# Side-chain changes in a nanobody designed against a Lactobacillus DUF2969 protein

The target is a DUF2969 domain-containing protein from Lactobacillus, possibly represented here by a single domain. The site comprises a helical face running from Leu59 to His73, an N-terminal stretch from Arg3 to Val12 that is largely strand, and Met54 and Phe55 on another strand.

Target sequence: MSRNQENIGIEVNELSGRRVPTWEVVIPKKRQIGLIEQVDGKFRVTSSKSKNVMFAKSLDAGINDLLAYFTLHEK

The binder is a 120-residue nanobody (VHH), which initially has no reliable modelled pose.

Starting sequence: EVQLAESGGGLVEPGGSLRLSCAASGRPLDDIAVGWGRQAPGKQRELVATILRSGSIFYVDSVKGRFTISRDNAKNTVYLQMNSLKPEDTAVYYCNAFTPITPDEVTLSWGQGTQVTVSS

This is the structural model for those sequences.
């Protein structure tokens, strides 16, 4: 009996030329799902499609939250 | 790796309420994004509610105002309070978690599910 799990690959790329440190998060087929900007010790997470903004305490938390949000609300 | 176990399903009349519980083990809940999905007969599984690692909460439109997701980090348990239930809410409800494995990979895990049937 298979386990009820799936693994999701992501790419996190730092973008150059931004006013603050900025990362894009990309899923398979090079689909960008959002951006993460480091501002004043927080990580501002913006969904590419809905433009919803979330805040995280770390880059890794921001990535996880963006992916969960995308999977639930923007597939 | 996180293990998820759902409970609280049952048969309820339209307009009724149920509270689902999901016991998690293997990871603290505040380190992961957790939520609920459901699969109706003959349909694909859909996510219905999520608590993000940040604490932000999101619902799909069809359950907004009727369902409330919450978590108790001390008990490592996620809840779904379902009110004003409708026959179209009939489905197997699954708890889920988004768990980081490596910097470049996350796992979406599902429990075994609990049946909710809304019928007179």
């Amino acid at each position: 009996m298979s386990r009820n799990q799936e693994n999701i690959g992501i790419e996190v790329n730092e973008l150059s030329g931004r006013r603050v440190p900025t990362w894009e998060v990309v899923i398979p087929k090079k689909r960008q799902i959002g951006l993460i900007e480091q501002v004043d010790g927080k990580f501002r997470v913006t969904s590419s499609k809905s433009k919803n903004v979330m805040f995280a305490k770390s880059l890794d938390a921001g990535i996880n939250d963006l992916l969960a949000y995308f999977t639930l609300h923007e597939k | 790796e996180v293990q998820l176990a759902e409970s609280g399903g049952g048969l309820v009349e339209p307009g009724g309420s149920l509270r689902l519980s999901c016991a998690a083990s293997g990871r603290p809940l505040d380190d992961i994004a957790v939520g609920w999905g459901r699969q109706a007969p003959g349909k694909q599984r859909e996510l219905v509610a999520t608590i993000l690692r940040s604490g932000s909460i999101f619902y799909v439109d069809s359950v907004k105002g009727r369902f409330t997701i919450s978590r108790d980090n001390a008990k490592n348990t996620v809840y779904l309070q379902m009110n004003s239930l409708k026959p179209e809410d009939t489905a197997v409800y699954y708890c889920n978690a988004f768990t980081p494995i490596t910097p470049d990979e996350v796992t979406l895990s599902w429990g075994q599910g609990t049946q909710v049937t809304v019928s007179s």

Every structure and every verdict on binding comes from computation, not measurement. Residues are numbered sequentially along each chain, not by an antibody scheme. All changes are in the binder; each variant is built on the running best and replaces it only if predicted to be better.

## 1. p.Pro100Met and p.Asp104Thr

Both changes fall in CDR3, and neither original residue has contacts that can be assigned. Basically, the pair pushes predicted binding upward and becomes the running best. Met100 rests against target Asp60 and Ile63, while Thr104 forms a backbone-to-backbone hydrogen bond with target Ile10. The loop plausibly now bridges helix and N-terminal stretch, although neither change can be credited alone.

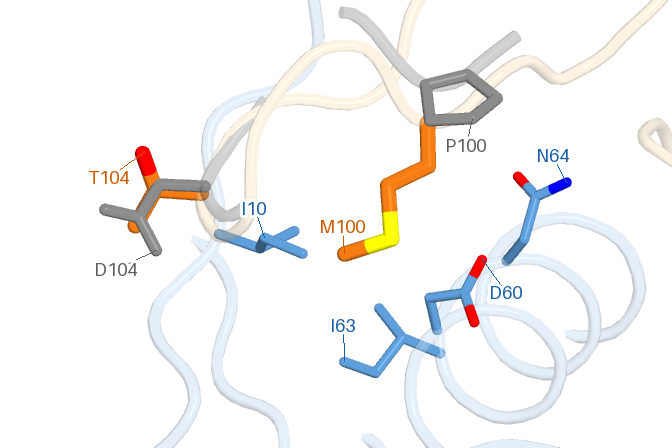
The p.Pro100Met and p.Asp104Thr changes, old side chains gray and new ones orange, with target Ile10, Asp60, Ile63 and Asn64 in blue. Throughout, dashed lines are the polar contacts of just the one model drawn; the text counts only contacts that most of the models share.

## 2. p.Glu105Tyr and p.Ser109Gly

In CDR3, Glu105 lies against target Asn7 and hydrogen-bonds to it, while Ser109 grazes target Asn4 and Gln5. What this variant does to predicted binding, relative to the running best, is reduce it. No dependable pose emerges. Tyrosine's bulk or glycine's flexibility could disturb this segment, but the two cannot be separated.

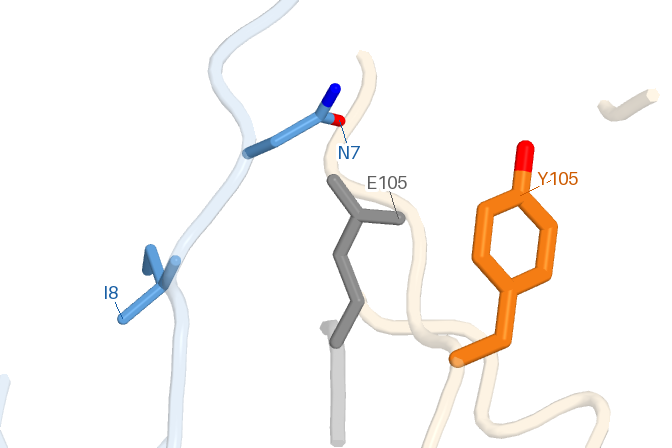
The p.Glu105Tyr change, superimposed on the earlier design's pose, beside target Asn7 and Ile8.

## 3. p.Phe98Leu

Phe98 in CDR3 contacts target Ala68 and Thr71 and makes a backbone hydrogen bond to target Asn64. The predicted effect of p.Phe98Leu on binding is negative. The complex can no longer be placed reliably. Leucine is also hydrophobic, but it probably covers less of the helix than the broad aromatic ring.

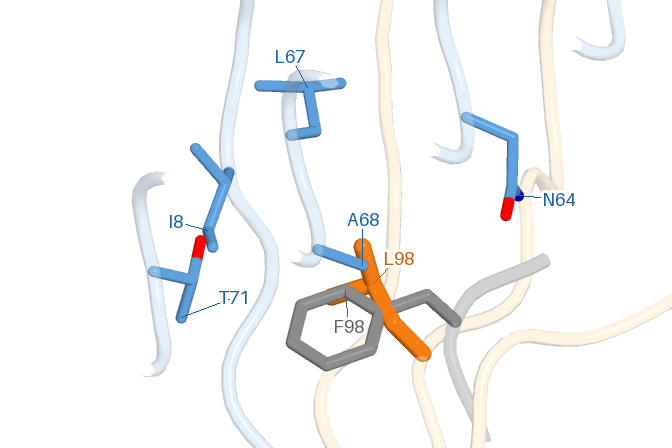
The p.Phe98Leu change with target Ile8, Asn64, Leu67, Ala68 and Thr71.

## 4. p.Ala33Gly and p.Tyr59Arg

Ala33 in CDR1 lightly touches target Asn64, Asp65 and Ala68, and Tyr59 in CDR2 skims target Leu72 and His73. Basically, these changes push predicted binding sharply downward. The pose becomes uncertain. Removing a methyl group facing the helix or adding a positive charge near its end might be responsible; such faint original contacts do not explain the size of the loss.

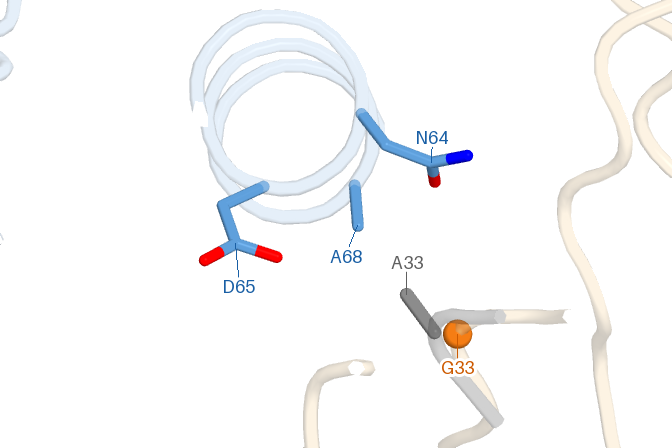
The p.Ala33Gly change with target Asn64, Asp65 and Ala68.

## 5. p.Ser54Gly and p.Leu108Pro

Ser54 in CDR2 makes a backbone hydrogen bond to target Asp65. Leu108 in CDR3 lies against target Glu6, and their backbones are hydrogen-bonded. What the variant does to modelled binding is weaken it, leaving no trustworthy pose. Proline lacks an amide hydrogen and suits strand pairing poorly, which makes it a reasonable suspect, although the glycine may contribute.

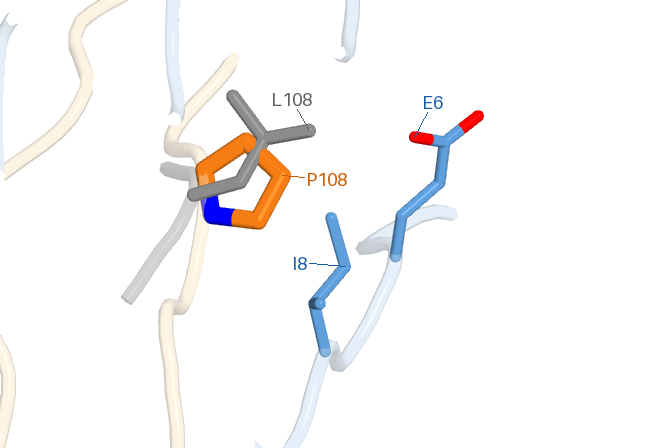
The p.Leu108Pro change with target Glu6 and Ile8.

## 6. p.Phe58Glu

Phe58 in CDR2 sits against target Tyr69 and His73. The predicted effect of p.Phe58Glu on binding is strongly positive, and the change is carried forward. Glu58 contacts target Tyr69 and Leu72 and hydrogen-bonds to target His73. Glutamate appears to suit this end of the helix because its methylenes preserve packing while its carboxylate offers histidine a polar partner. The gain comes despite a lost salt bridge between binder Arg53 and target Asp60.

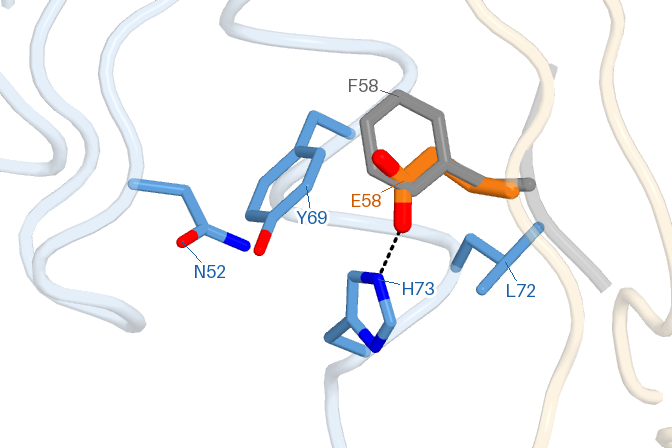
The p.Phe58Glu change with target Asn52, Tyr69, Leu72 and His73.

## 7. p.Ala33Val

Ala33 in CDR1 still makes only glancing contact with target Asn64, Asp65 and Ala68. Basically, p.Ala33Val pushes predicted binding upward, giving a new running best. Val33 packs against all three residues, and binder Arg53 gains a hydrogen bond to target Asn64. The two added methyl groups probably fill a small gap above the helix.

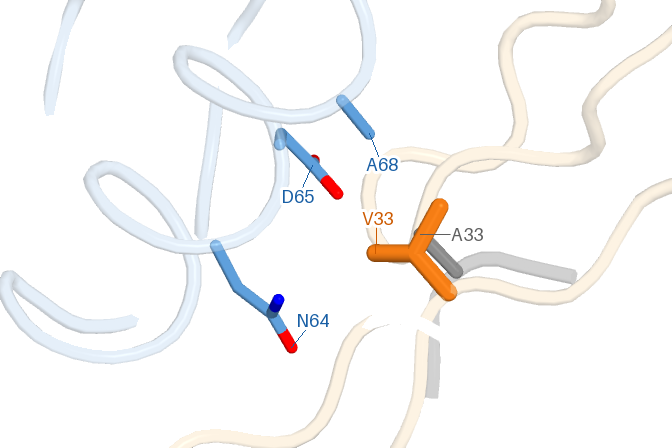
The p.Ala33Val change with target Asn64, Asp65 and Ala68.

## 8. p.Phe98Leu with Val33 and Glu58 present

Phe98 now covers target Leu67, Ala68 and Thr71, alongside its backbone bond to target Asn64. What the leucine variant does to predicted binding is reduce it greatly. Leu98 retains the hydrogen bond and the contacts with Leu67 and Ala68 but loses Thr71. With a pose available, the likely explanation is clearer: leucine spans too little of the helical face.

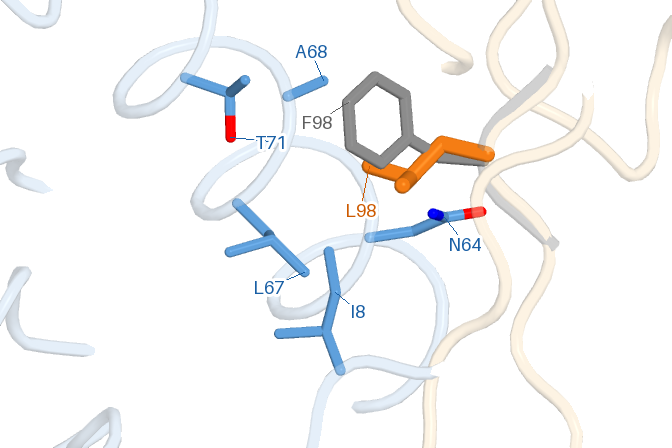
The p.Phe98Leu change among target Ile8, Asn64, Leu67, Ala68 and Thr71.

## 9. p.Ser54Leu

Ser54 in CDR2 contributes its backbone hydrogen bond to target Asp65. The effect of p.Ser54Leu on modelled binding is negative. Leu54 meets target Ala56 and Lys57 instead, and the bond disappears. Neighbouring binder Arg53 settles against target Asp65 but loses both its packing and its hydrogen bond with target Asn64. The larger side chain seems to shift the loop, trading polar anchors for less useful contacts.

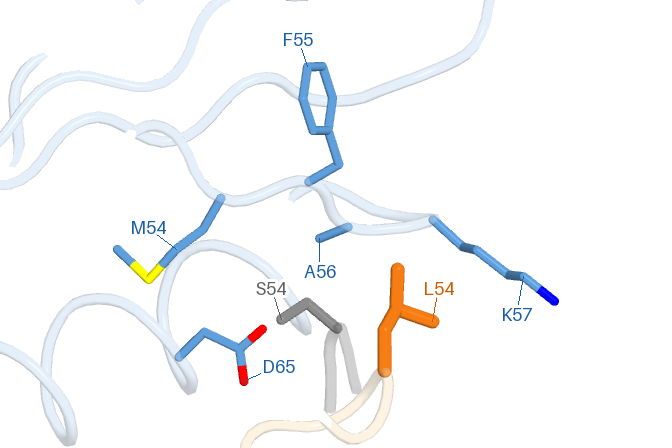
The p.Ser54Leu change with target Met54, Phe55, Ala56, Lys57 and Asp65.

## 10. p.Val106Asn

Val106 in CDR3 pairs its backbone with target Ile8 and touches target Leu67. Basically, p.Val106Asn pushes predicted binding far downward. No credible pose remains. A polar amide is probably costly to bury between these hydrophobic target residues, where it has no obvious side-chain partner.

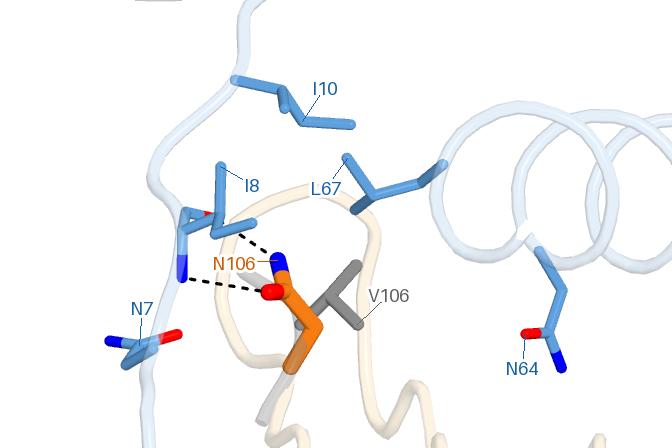
The p.Val106Asn change with target Asn7, Ile8, Ile10, Asn64 and Leu67.

## 11. p.Val33Leu and p.Ser54Arg

Val33 in CDR1 fits against target Asn64, Asp65 and Ala68, and Ser54 in CDR2 bonds through its backbone to the same aspartate. What this variant does to predicted binding is reduce it severely. The pose is unresolved. Both replacements add bulk near Asp65, so crowding is plausible, although either could be the cause.

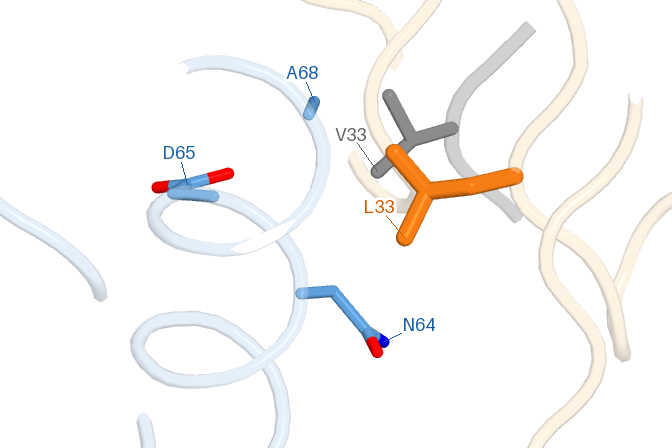
The p.Val33Leu change with target Asn64, Asp65 and Ala68.

## 12. p.Pro103Leu and p.Val106Ala

In CDR3, Pro103 only brushes target Ile10, Val12 and Ile63, while Val106 pairs with target Ile8 and contacts target Leu67. The predicted effect of the two changes on binding is positive, and both are kept.

Leu103 packs against target Leu59, Asp60 and Ile63; Ala106 keeps the backbone bond but gives up Leu67. Binder Phe98 now reaches target Ile8, and binder Met100 reaches target Ile10, whereas binder Glu105 and Thr107 lose their hydrogen bonds to target Asn7. Better hydrophobic packing probably outweighs those losses. Alanine may make room without burying a polar group, though its own contribution is not isolated.

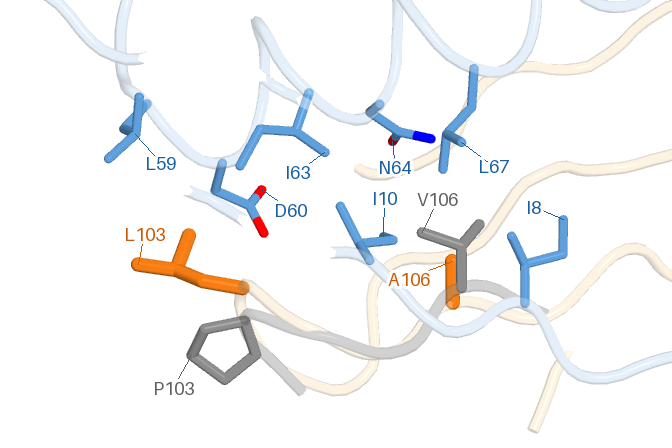
The p.Pro103Leu and p.Val106Ala changes with target Ile8, Ile10, Leu59, Asp60, Ile63, Asn64 and Leu67.

## 13. p.Thr104Ser and p.Leu108Gln

Thr104 and Leu108 in CDR3 pair through their backbones with target Ile10 and Glu6, respectively, and Leu108 also leans on Glu6. Basically, these changes move predicted binding nowhere, so the running best stands. Both backbone bonds survive; the packing on Glu6 is lost, and binder Glu105 regains its bond to target Asn7. These positions appear to act mainly through the backbone.

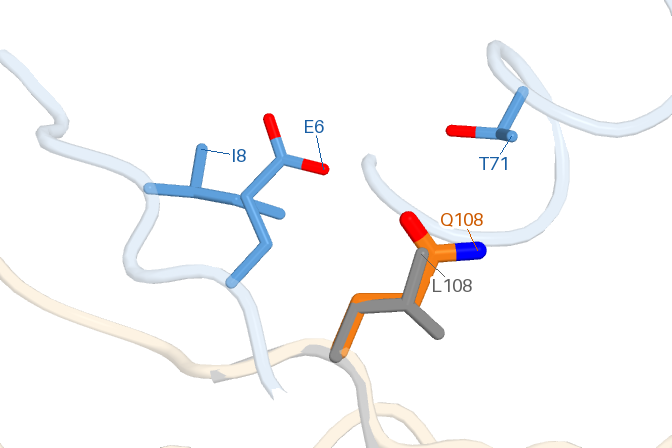
The p.Leu108Gln change with target Glu6, Ile8 and Thr71.

## 14. p.Leu52Val

Leu52 in CDR2 lies against target Met54 and Asp65. What the p.Leu52Val variant does to modelled binding is reduce it. Val52 keeps only Asp65, while binder Ser56 takes up contact with target Met54. Valine is probably too short to reach the methionine, and serine seems a poor hydrophobic substitute.

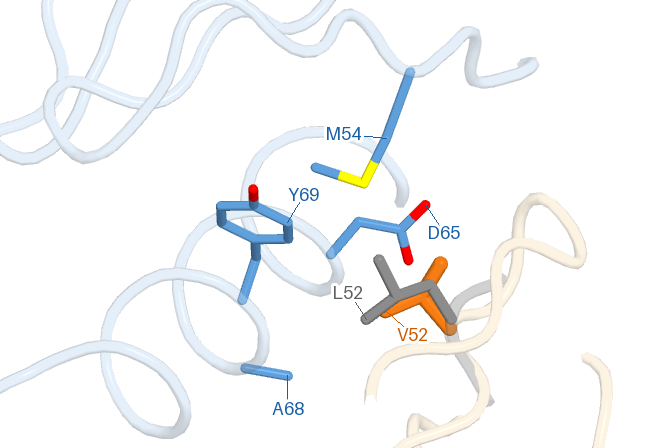
The p.Leu52Val change with target Met54, Asp65, Ala68 and Tyr69.

## 15. p.Tyr59Ser

Tyr59 in CDR2 has marginal contact with target Leu72 and His73. The predicted effect of p.Tyr59Ser on binding is neutral, and the change is not retained. Ser59 grazes the same residues, although binder Thr50 and Glu58 no longer pack against target Leu72. The ring thus appears dispensable, which need not mean that the arginine of variant 4 would be tolerated.

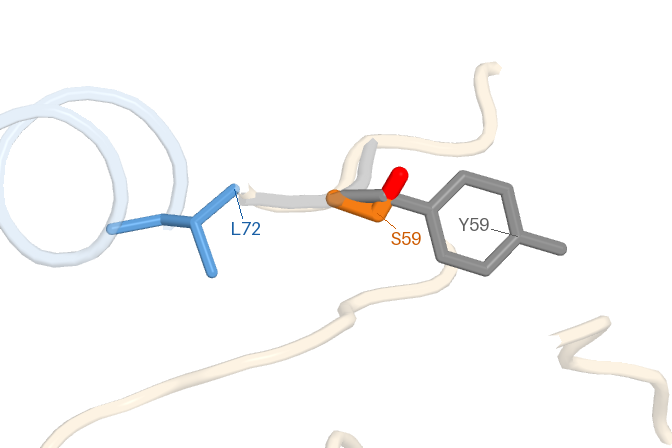
The p.Tyr59Ser change beside target Leu72.

## 16. p.Leu52Lys

Leu52 in CDR2 again supplies the contacts with target Met54 and Asp65. Basically, p.Leu52Lys pushes predicted binding steeply downward, and the binder cannot be positioned with confidence. Although the nearby aspartate could in principle pair with lysine, this result and variant 14 suggest that the position needs a nonpolar side chain of sufficient length.

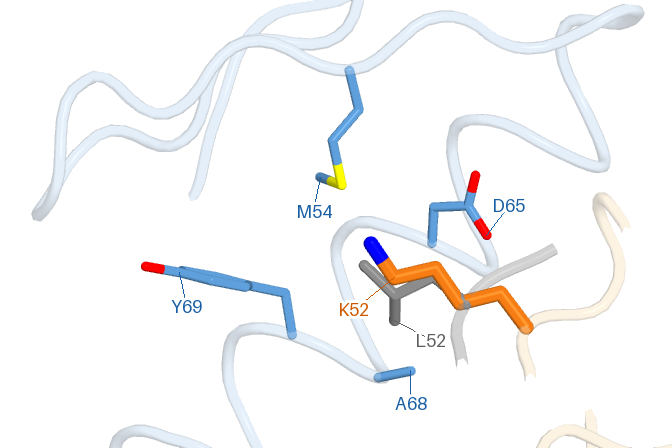
The p.Leu52Lys change among target Met54, Asp65, Ala68 and Tyr69.

## 17. p.Phe98Leu and p.Thr104Val

In CDR3, Phe98 now touches target Ile8, Leu67, Ala68 and Thr71 and bonds to target Asn64, while Thr104 pairs with target Ile10. What this variant does to predicted binding is reduce it substantially.

Leu98 loses Ile8 and Thr71, and binder Leu52 loses target Met54. Val104 keeps its backbone bond and adds packing on Ile10, and binder Thr107 regains its bond to target Asn7. Variants 3 and 8 point to the missing ring as the likely cause, leaving the effect of valine unknown.

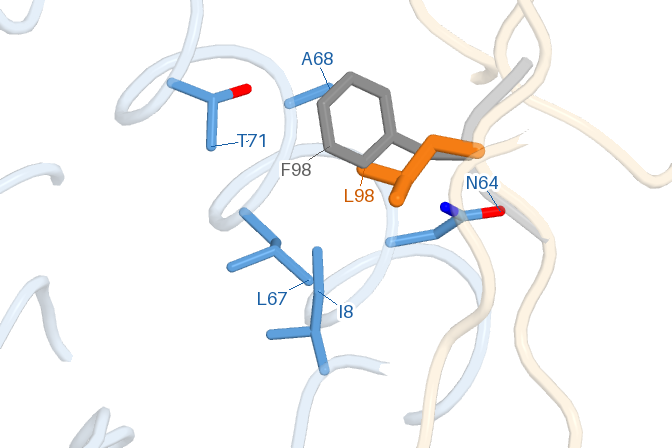
The p.Phe98Leu change shown with target Ile8, Asn64, Leu67, Ala68 and Thr71.

## 18. p.Arg53Thr

Arg53 in CDR2 once more forms a salt bridge with target Asp60. It also contacts target Ala61 and Asn64, hydrogen-bonds to Asn64, and bonds through its backbone to target Asp65. The predicted effect of p.Arg53Thr on binding is strongly negative.

Thr53 stays against Ala61 and gains packing and another hydrogen bond at Asp65, but reaches neither Asp60 nor Asn64. Binder Phe98 loses its bond to target Asn64, and binder Leu103 leaves target Leu59 and Asp60. A new salt bridge from binder Arg45 to target Glu6 and restored contacts between binder Glu105 and target Asn7 do not compensate. Arginine's length and charge probably help seat both loops on the helix.

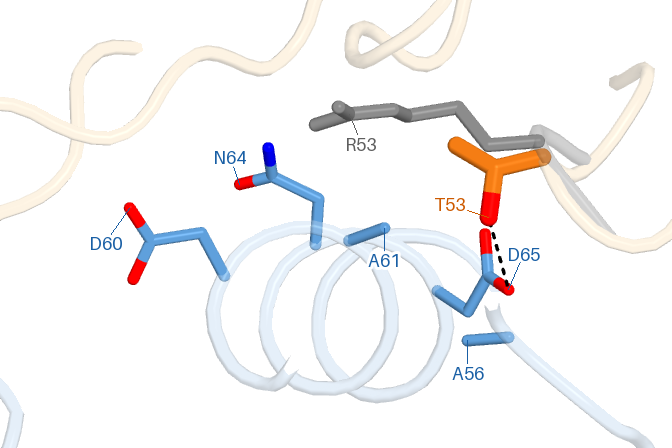
The p.Arg53Thr change with target Ala56, Asp60, Ala61, Asn64 and Asp65.

## The resulting design and the target's preferences

The overall best is variant 12, carrying p.Ala33Val, p.Phe58Glu, p.Pro100Met, p.Pro103Leu, p.Asp104Thr and p.Val106Ala. Its interface is modelled with confidence, and its predicted binding is far better than that of the start.

Final sequence: EVQLAESGGGLVEPGGSLRLSCAASGRPLDDIVVGWGRQAPGKQRELVATILRSGSIEYVDSVKGRFTISRDNAKNTVYLQMNSLKPEDTAVYYCNAFTMITLTEATLSWGQGTQVTVSS

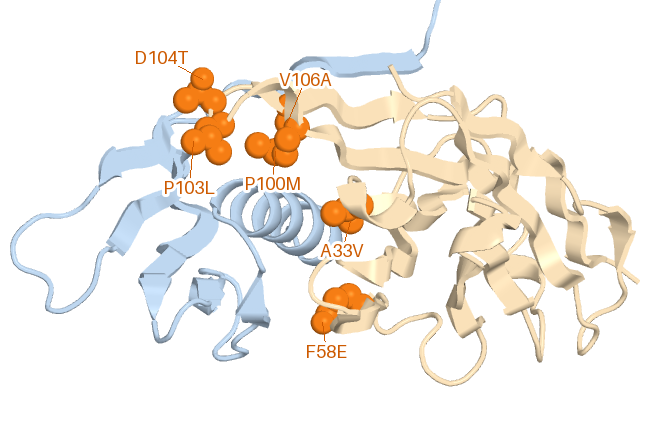
The whole final complex, with the target pale blue, the binder pale orange and side chains that differ from the start as orange spheres.

The predictions favor a binder that grips the helix with side chains and the N-terminal stretch largely with backbone. Binder residues 104, 106, 108 and 110 pair with target Ile10, Ile8, Glu6 and Asn4. Side chains at 104 and 108 show some freedom, although proline at 108 is suspect, and 106 is best kept small and nonpolar. Hydrogen bonds to target Asn7 appear expendable.

Between strand and helix, the models favor the aromatic ring of binder Phe98, with hydrophobic Met100 and Leu103 over target Ile63. Along the helix they prefer a compact valine at binder position 33, leucine at 52 against target Met54, arginine at 53 spanning target Asp60 and Asn64, a small serine at 54 beside target Asp65, and glutamate at 58 for target His73. The changes to avoid, on these predictions, are shortening binder residues 52, 53 or 98, placing charge at 52 or a polar amide at 106, and adding bulk at 54.